An arginine in a loop near the N terminus of the target, an isochorismatase-like domain-containing protein from Gammaproteobacteria, marked one end of the binding site. From there the site ran across neighbouring loops to a short helix and an exposed strand. The starting design was a 66-residue minibinder that met this surface with two helices. All structures and binding outcomes described here were computed from models of the two proteins together, and none was measured.

Target sequence: MTLIDRHRTSVLFIDMQERLVPEVELGDLFASMCERLMAWLGDQQGGVVVTEHCVDKLGNTVFEVPKTATRLDKTAFSAIKQHSVQVVAPQRQVIVLGMESHVCVFQTVMDLLDAGKQVFVVSDLVASRDPIDKTVALARMQATGAVIVTIEMVLFEWVRNASDESFGSMLKLVKHLRQKKNANS

Starting binder sequence: MSEIEEYIAETKQQLAQARQVLRDAQEKARRNGGTEDDKREIRNIKGGIPNLERKLARLEAEKRRQ

Structure prediction before any mutation:
């Protein structure tokens, strides 16, 4: 296993929808942090992928999704049961975040691991209505070979060098996320 | 091969694969009469190609600066 390499990484935002986000503790904070990350990523690595499960029942993603993002609707829990892996995660490394940790996130991660991907699950950017479901899901994904990370690990592995042109904007994002977390802890 | 040249080659491979997946999806849609599921699949594949093209352009520009 290697560190996150921004040039070899697909980023997948799962099911941050109108009828799911309010059901998790601090759902607005969670969604806000995901929105800021998505905006910062932009199309640096070839774009991001956003999934929406059963839109008729669960609604749309709760924040504006950039036009450069690939939006995938689904009725299967795993994102790659109804869409090719080339569409969902074309690159060797896949960063996964969103909800629910133990349902769509979990089944997507298992299928990505079966497809031979190196999968990184962002533990502070996945959520379940019941915290025990998140805890058990993370443990099982890790035991199966997923790499459990935090958002700061993602950002510092992405940039790697203080002389990188993205370092300044990355630090601004880190400070913003820390401030949000501290205000709600 | 330099690291940037490896990234360029990998991105070209991904772009070629995406274009092949698109052709296959379009042929399937022709055979099936263009169901809503087929149309959605084609739209999603098409949506990803410009992102890979922009990534390739950025990598090639970076190589020229080296």

In the starting model, E6 and E10 of the binder's first helix formed salt bridges with that arginine, target R8, while binder Y7 lay against the same loop. The second helix reached from target D73 and L72 to target D43. Each mutant carried a single substitution in the binder and was compared with the incumbent, the best design up to that point.

N44F, in the second helix, was predicted to be advantageous. The asparagine had touched only target L72, whereas the phenylalanine also packed against target D73 and H83. Hydrogen bonds appeared nearby, from binder E41 to target H83 and from the backbone of binder G47 to target T70. The larger, nonpolar side chain probably covered this patch more fully and helped to seat the helix. This mutant became the incumbent.

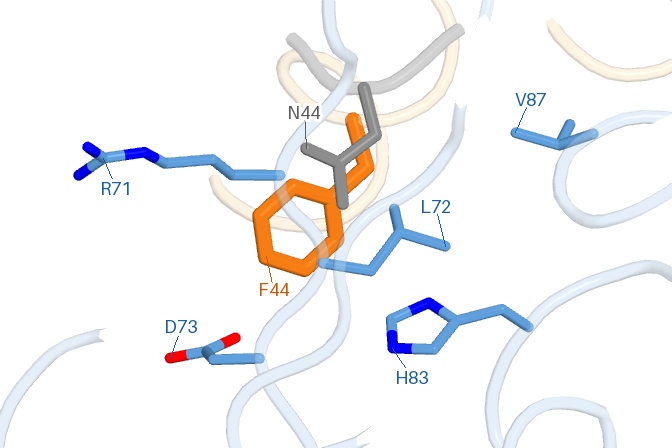
Binder N44F beside target L72, D73 and H83, with the old side chain in gray, the new one in orange and target residues in blue. Dashes in these pictures mark polar contacts in a single prediction; some don't hold up in repeat predictions, and the text doesn't count them.

The prediction for L52I, further along the same helix, was deleterious. Leucine had only grazed target P90, and isoleucine kept no persistent contact with the target. Branching at the β-carbon changes a side chain's reach and suits a helix less well, and either effect may have mattered. Leucine was retained.

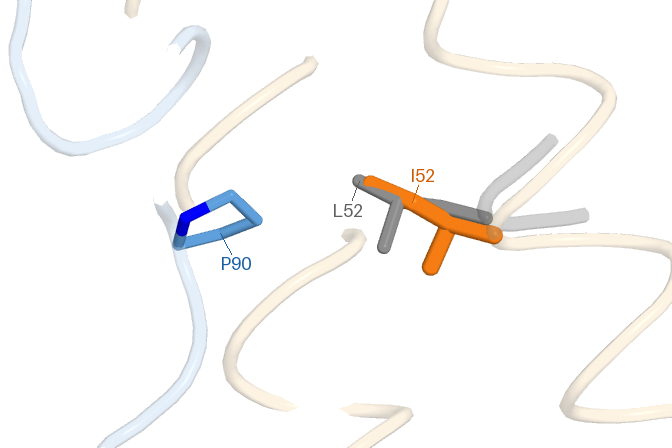
Binder L52I near target P90.

R54E, a charge reversal in the second helix, was predicted to be damaging. The arginine's marginal contact with target T68 disappeared, and binder F44 no longer packed against target H83. So light a contact hardly explained the result. The new carboxylate may have been unfavourable near target D43, an acidic residue that this end of the helix faced.

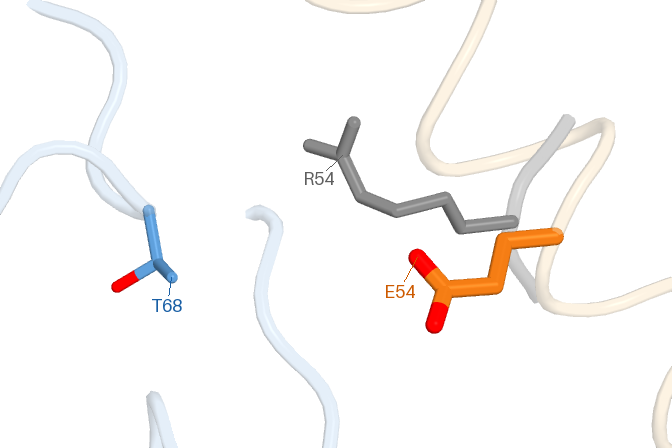
Binder R54E near target T68.

G47A was predicted to be neutral. The backbone hydrogen bond from binder G47 to target T70 gave way to a faint contact by the alanine. Elsewhere, binder K55 gained packing against target Q91, while binder R58 lost a hydrogen bond to the backbone of target Q45. These small changes apparently offset one another, and the substitution was not carried forward.

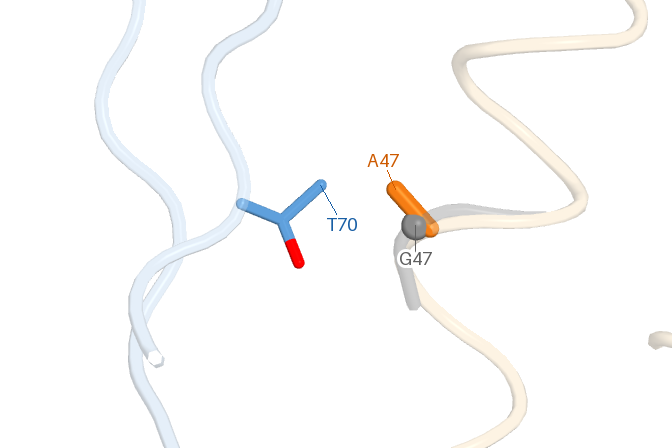
Binder G47A beside target T70.

In the first helix, E10L was predicted to be severely deleterious. The glutamate had formed salt bridges with target R8 and R92, and with leucine in its place the binder could not be positioned reliably. A hydrocarbon side chain offers nothing to balance two positively charged groups, which was the likely cause.

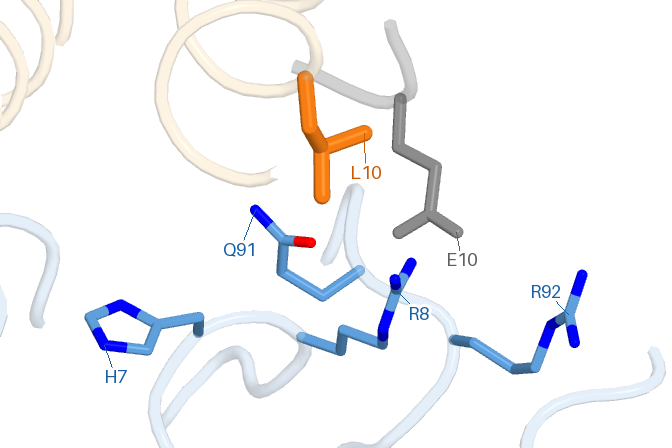
Binder E10L with target H7, R8, Q91 and R92.

A strongly damaging effect was predicted for N51R, in the second helix. The asparagine had rested on target G47 and hydrogen-bonded to target T70 and the backbone of target T68. Arginine kept the contacts with G47 and T70 and reached target G46, but lost the bond to T68. Binder Q14 also gained a hydrogen bond to target Q91. These exchanges only partly accounted for so large an effect; a compact amide may simply have fitted the glycine-containing loop better than a long, charged side chain.

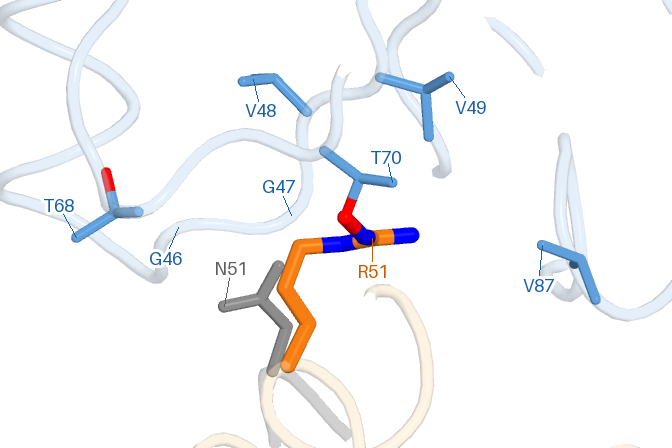
Binder N51R with target G46, G47, T68 and T70.

R40Q, early in the second helix, was predicted to be deleterious. The arginine had formed a salt bridge with target D73, which the shorter, uncharged glutamine only brushed. Charge pairing therefore seemed to contribute at this edge of the site, and arginine stayed.

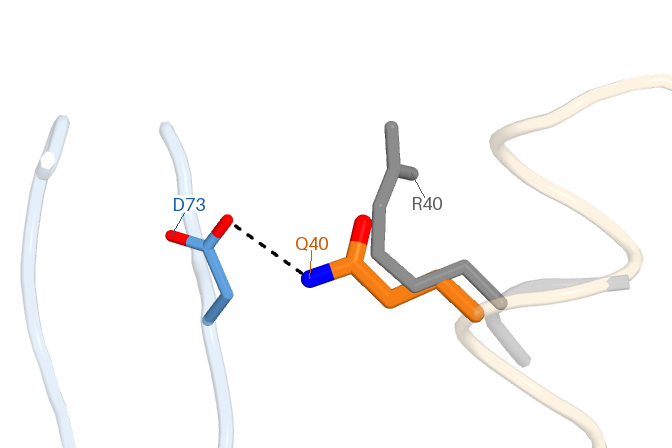
Binder R40Q opposite target D73.

For E6W, near the start of the first helix, the predicted effect was highly damaging. The salt bridge from the glutamate to target R8 was removed, and no dependable model of the complex emerged. Tryptophan can stack against arginine, but here it apparently could not stand in for a carboxylate. Loss of charge and added bulk could not be separated as causes.

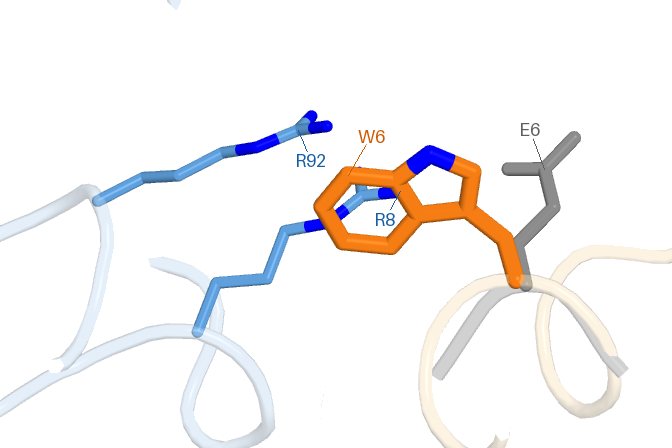
Binder E6W, laid onto the incumbent's pose, with target R8 and R92.

Q14R, in the middle of the first helix, was predicted to be severely deleterious. The glutamine had packed against target P90 and Q91, whereas the mutant had no well-defined placement on the target. The substitution put a positive charge close to target R8 and R92, so repulsion was a plausible explanation.

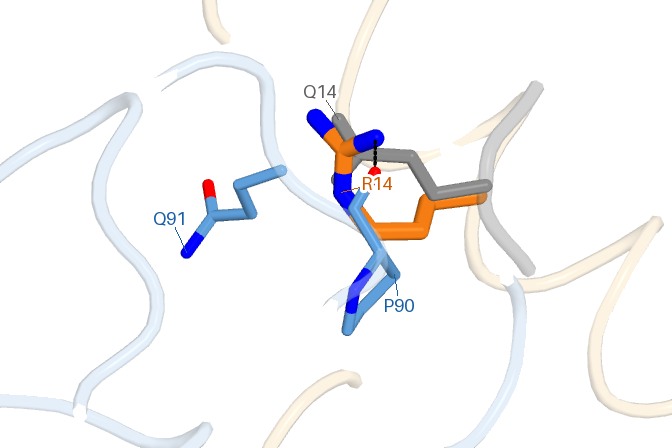
Binder Q14R beside target P90 and Q91.

F44H was predicted to be very damaging. Histidine nevertheless packed against target L72, D73 and H83, as phenylalanine had, and added a hydrogen bond to D73. Further away, binder Q14 traded its packing on target P90 and Q91 for a hydrogen bond to Q91, and binder R58 lost its bond to the backbone of target Q45. The local contacts did not explain the outcome. Since asparagine had also fared worse than phenylalanine, the position seemed to favour nonpolar surface over hydrogen bonding.

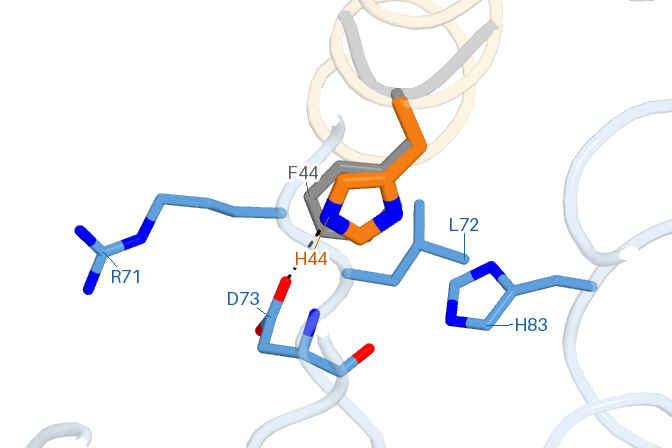
Binder F44H with target R71, L72, D73 and H83.

The models predicted V21Q, in the first helix, to be strongly deleterious. Valine had packed against S84 and V87, in and beside the target's short helix, but glutamine made only glancing contact with these residues and with target Q86. Binder Q17 lost its packing on Q86, and binder Q14 lost its packing on target P90 and Q91. New contacts from binder Q14, F44 and R58 did not compensate. A longer, polar side chain probably disturbed the fit of the first helix against this partly hydrophobic surface.

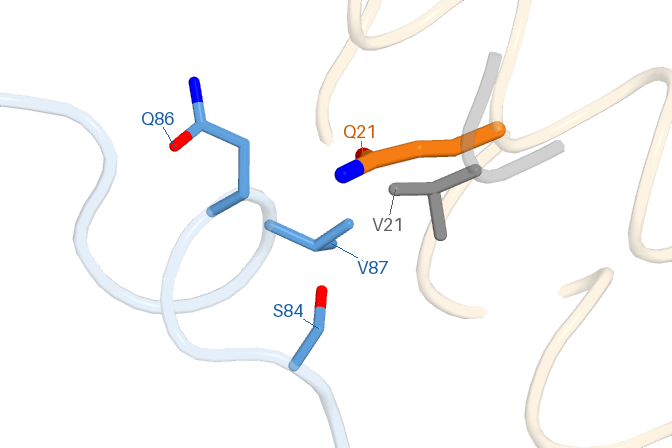
Binder V21Q with target S84, Q86 and V87.

Y7F, which removed only a hydroxyl group from the first helix, was predicted to be severely damaging. The tyrosine had packed against target D5, H7 and R8 and hydrogen-bonded to D5. With phenylalanine, the position of the binder became uncertain. Because the ring was preserved, the result pointed to the hydrogen bond as an important anchor on this loop.

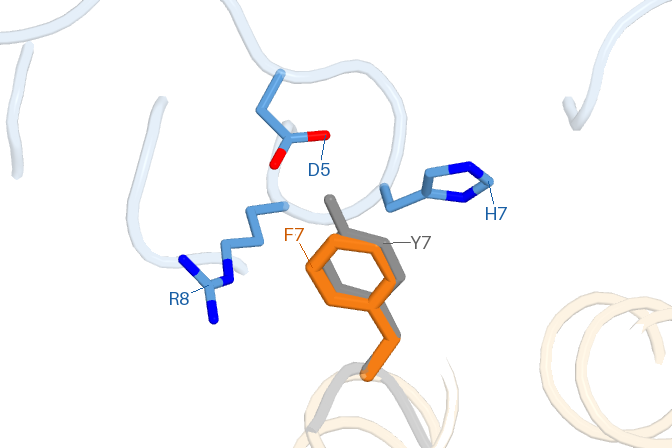
Binder Y7F with target D5, H7 and R8.

Q14W was predicted to be beneficial. Tryptophan kept the glutamine's packing against target P90 and Q91, extended it to target R8 and R92, and hydrogen-bonded to the backbone of P90. An indole ring can lie against proline and arginine side chains without adding positive charge, which may explain why it suited a position where arginine had not. The resulting N44F/Q14W design became the incumbent.

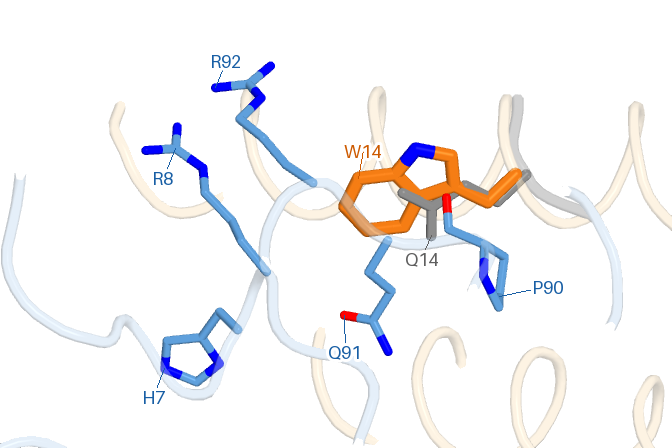
Binder Q14W with target R8, P90, Q91 and R92.

For E10Q, the prediction was strongly deleterious. The glutamate had packed against target R8 and formed a salt bridge with it, and the mutant yielded no reliable bound arrangement. Glutamine preserves nearly the same shape and can still form hydrogen bonds. Taken with E10L, this suggested that the negative charge itself was needed.

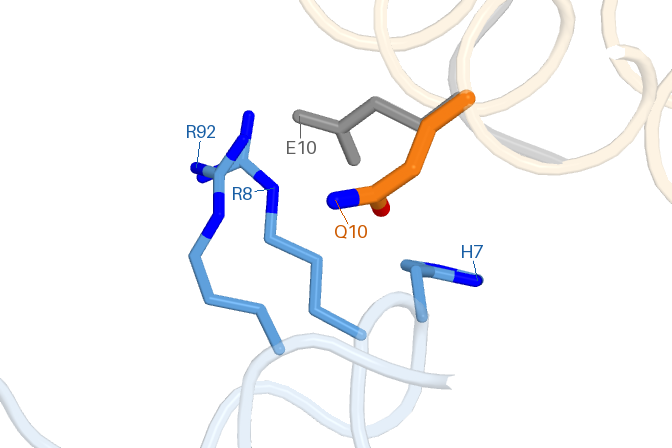
Binder E10Q, laid onto the incumbent's pose, with target H7, R8 and R92.

G48A, in the middle of the second helix, was predicted to be advantageous. Glycine had lightly touched target T70, and alanine lightly touched both T70 and target V87. The contacts alone explained little. Alanine favours a helical backbone more than glycine does, and its methyl group may have filled a small gap, although the same exchange at binder position 47 had brought no gain. N44F/Q14W/G48A became the incumbent.

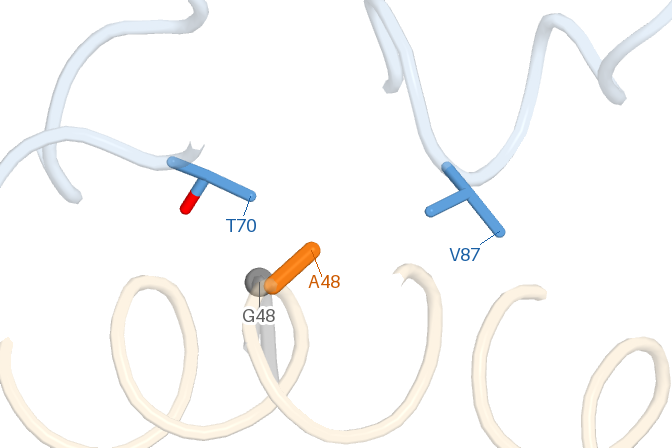
Binder G48A near target T70 and V87.

R54Y was predicted to be tolerated. In the incumbent, the arginine now formed a salt bridge with target D43, and tyrosine replaced this with packing against target Q45. Binder K55 lost its contacts with target H7 and hydrogen-bonded to the backbone of target R6 instead. Positive charge thus appeared dispensable at position 54, even though negative charge had been unfavourable. The incumbent was kept.

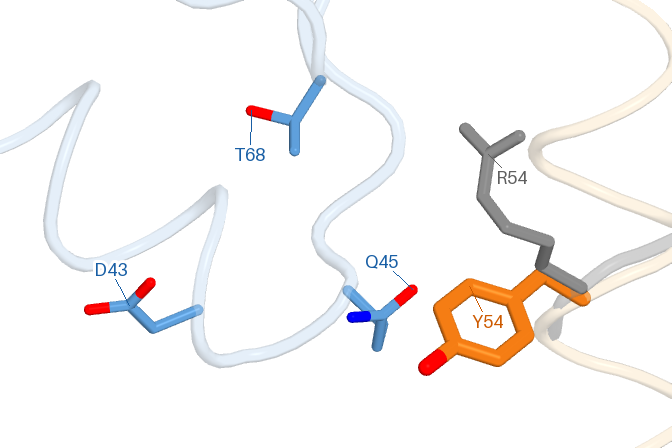
Binder R54Y with target D43, Q45 and T68.

The effect of W14D was predicted to be neutral. Of the tryptophan's contacts, aspartate retained only packing against target P90. Binder E6 lost its salt bridge to target R8, binder E10 lost its packing on R8, and binder R58 gained packing against target Q44. The contacts did not explain why so much could be lost without penalty. Attraction between the aspartate and the nearby target arginines may have compensated, consistent with the poor result for Q14R. Tryptophan was retained, though it was evidently not the only workable residue.

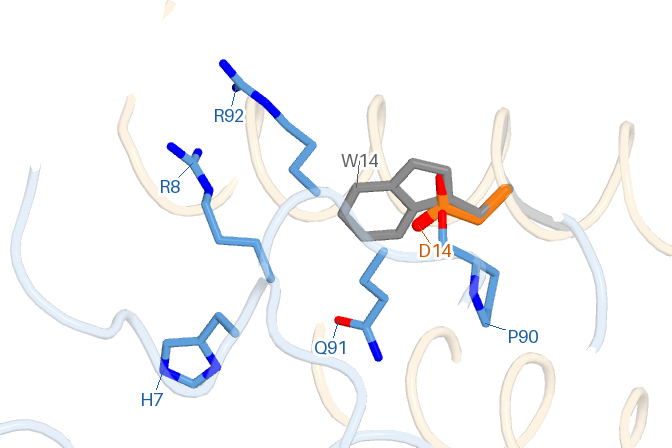
Binder W14D with target R8, P90, Q91 and R92.

R58K, late in the second helix, was predicted to be tolerated. Arginine had packed against target D43 and formed a salt bridge with it, whereas lysine packed against target Q45. The preserved charge, and the continued presence of binder R54 nearby, may have softened the loss. The substitution was not adopted.

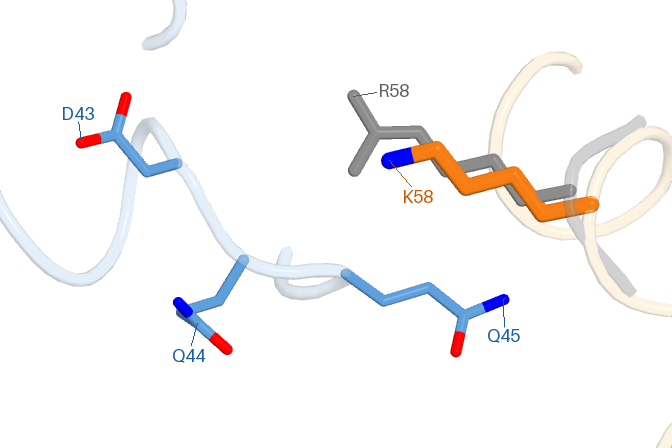
Binder R58K with target D43, Q44 and Q45.

The best design overall was therefore N44F/Q14W/G48A. It was predicted to bind far better than the starting design, and its interface was modelled with confidence. In that model, binder F44 lay against target T70, R71, L72, V87 and V88, while binder W14 bridged the R8 loop and the loop spanning P90 to R92.

Final binder sequence: MSEIEEYIAETKQWLAQARQVLRDAQEKARRNGGTEDDKREIRFIKGAIPNLERKLARLEAEKRRQ

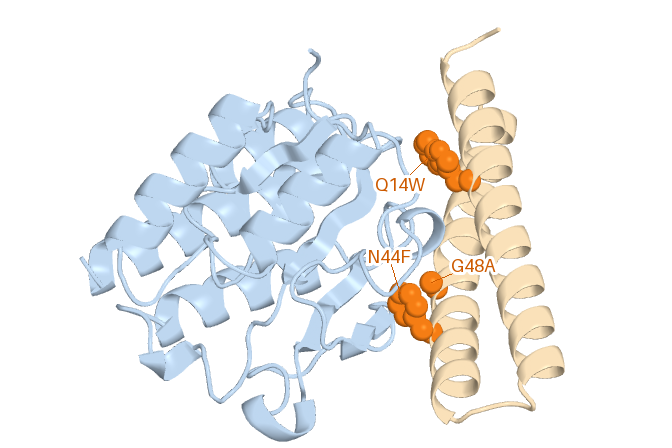
The final complex, with the target in pale blue, the binder in pale orange and the side chains that differ from the start as orange spheres.

Taken together, the predictions favoured a binder that met the target's basic patch at R8 and R92 with glutamates at positions 6 and 10, and that offered the hydroxyl of Y7 to target D5. Binder position 14 did well with tryptophan or aspartate and poorly with arginine. Around target L72 and V87, the preferred side chains were nonpolar: phenylalanine at binder position 44, valine at 21 and alanine at 48. The models also favoured asparagine at binder position 51 beside target T70, leucine at 52 near target P90, and arginine at 40 opposite target D73. Binder positions 54 and 58, near target D43, were more permissive, although glutamate at 54 was disfavoured. The changes most strongly predicted to weaken binding were removing the acidic groups or the tyrosine hydroxyl facing the R8 loop, placing arginine at binder positions 14 or 51, and replacing binder V21 or F44 with a polar side chain.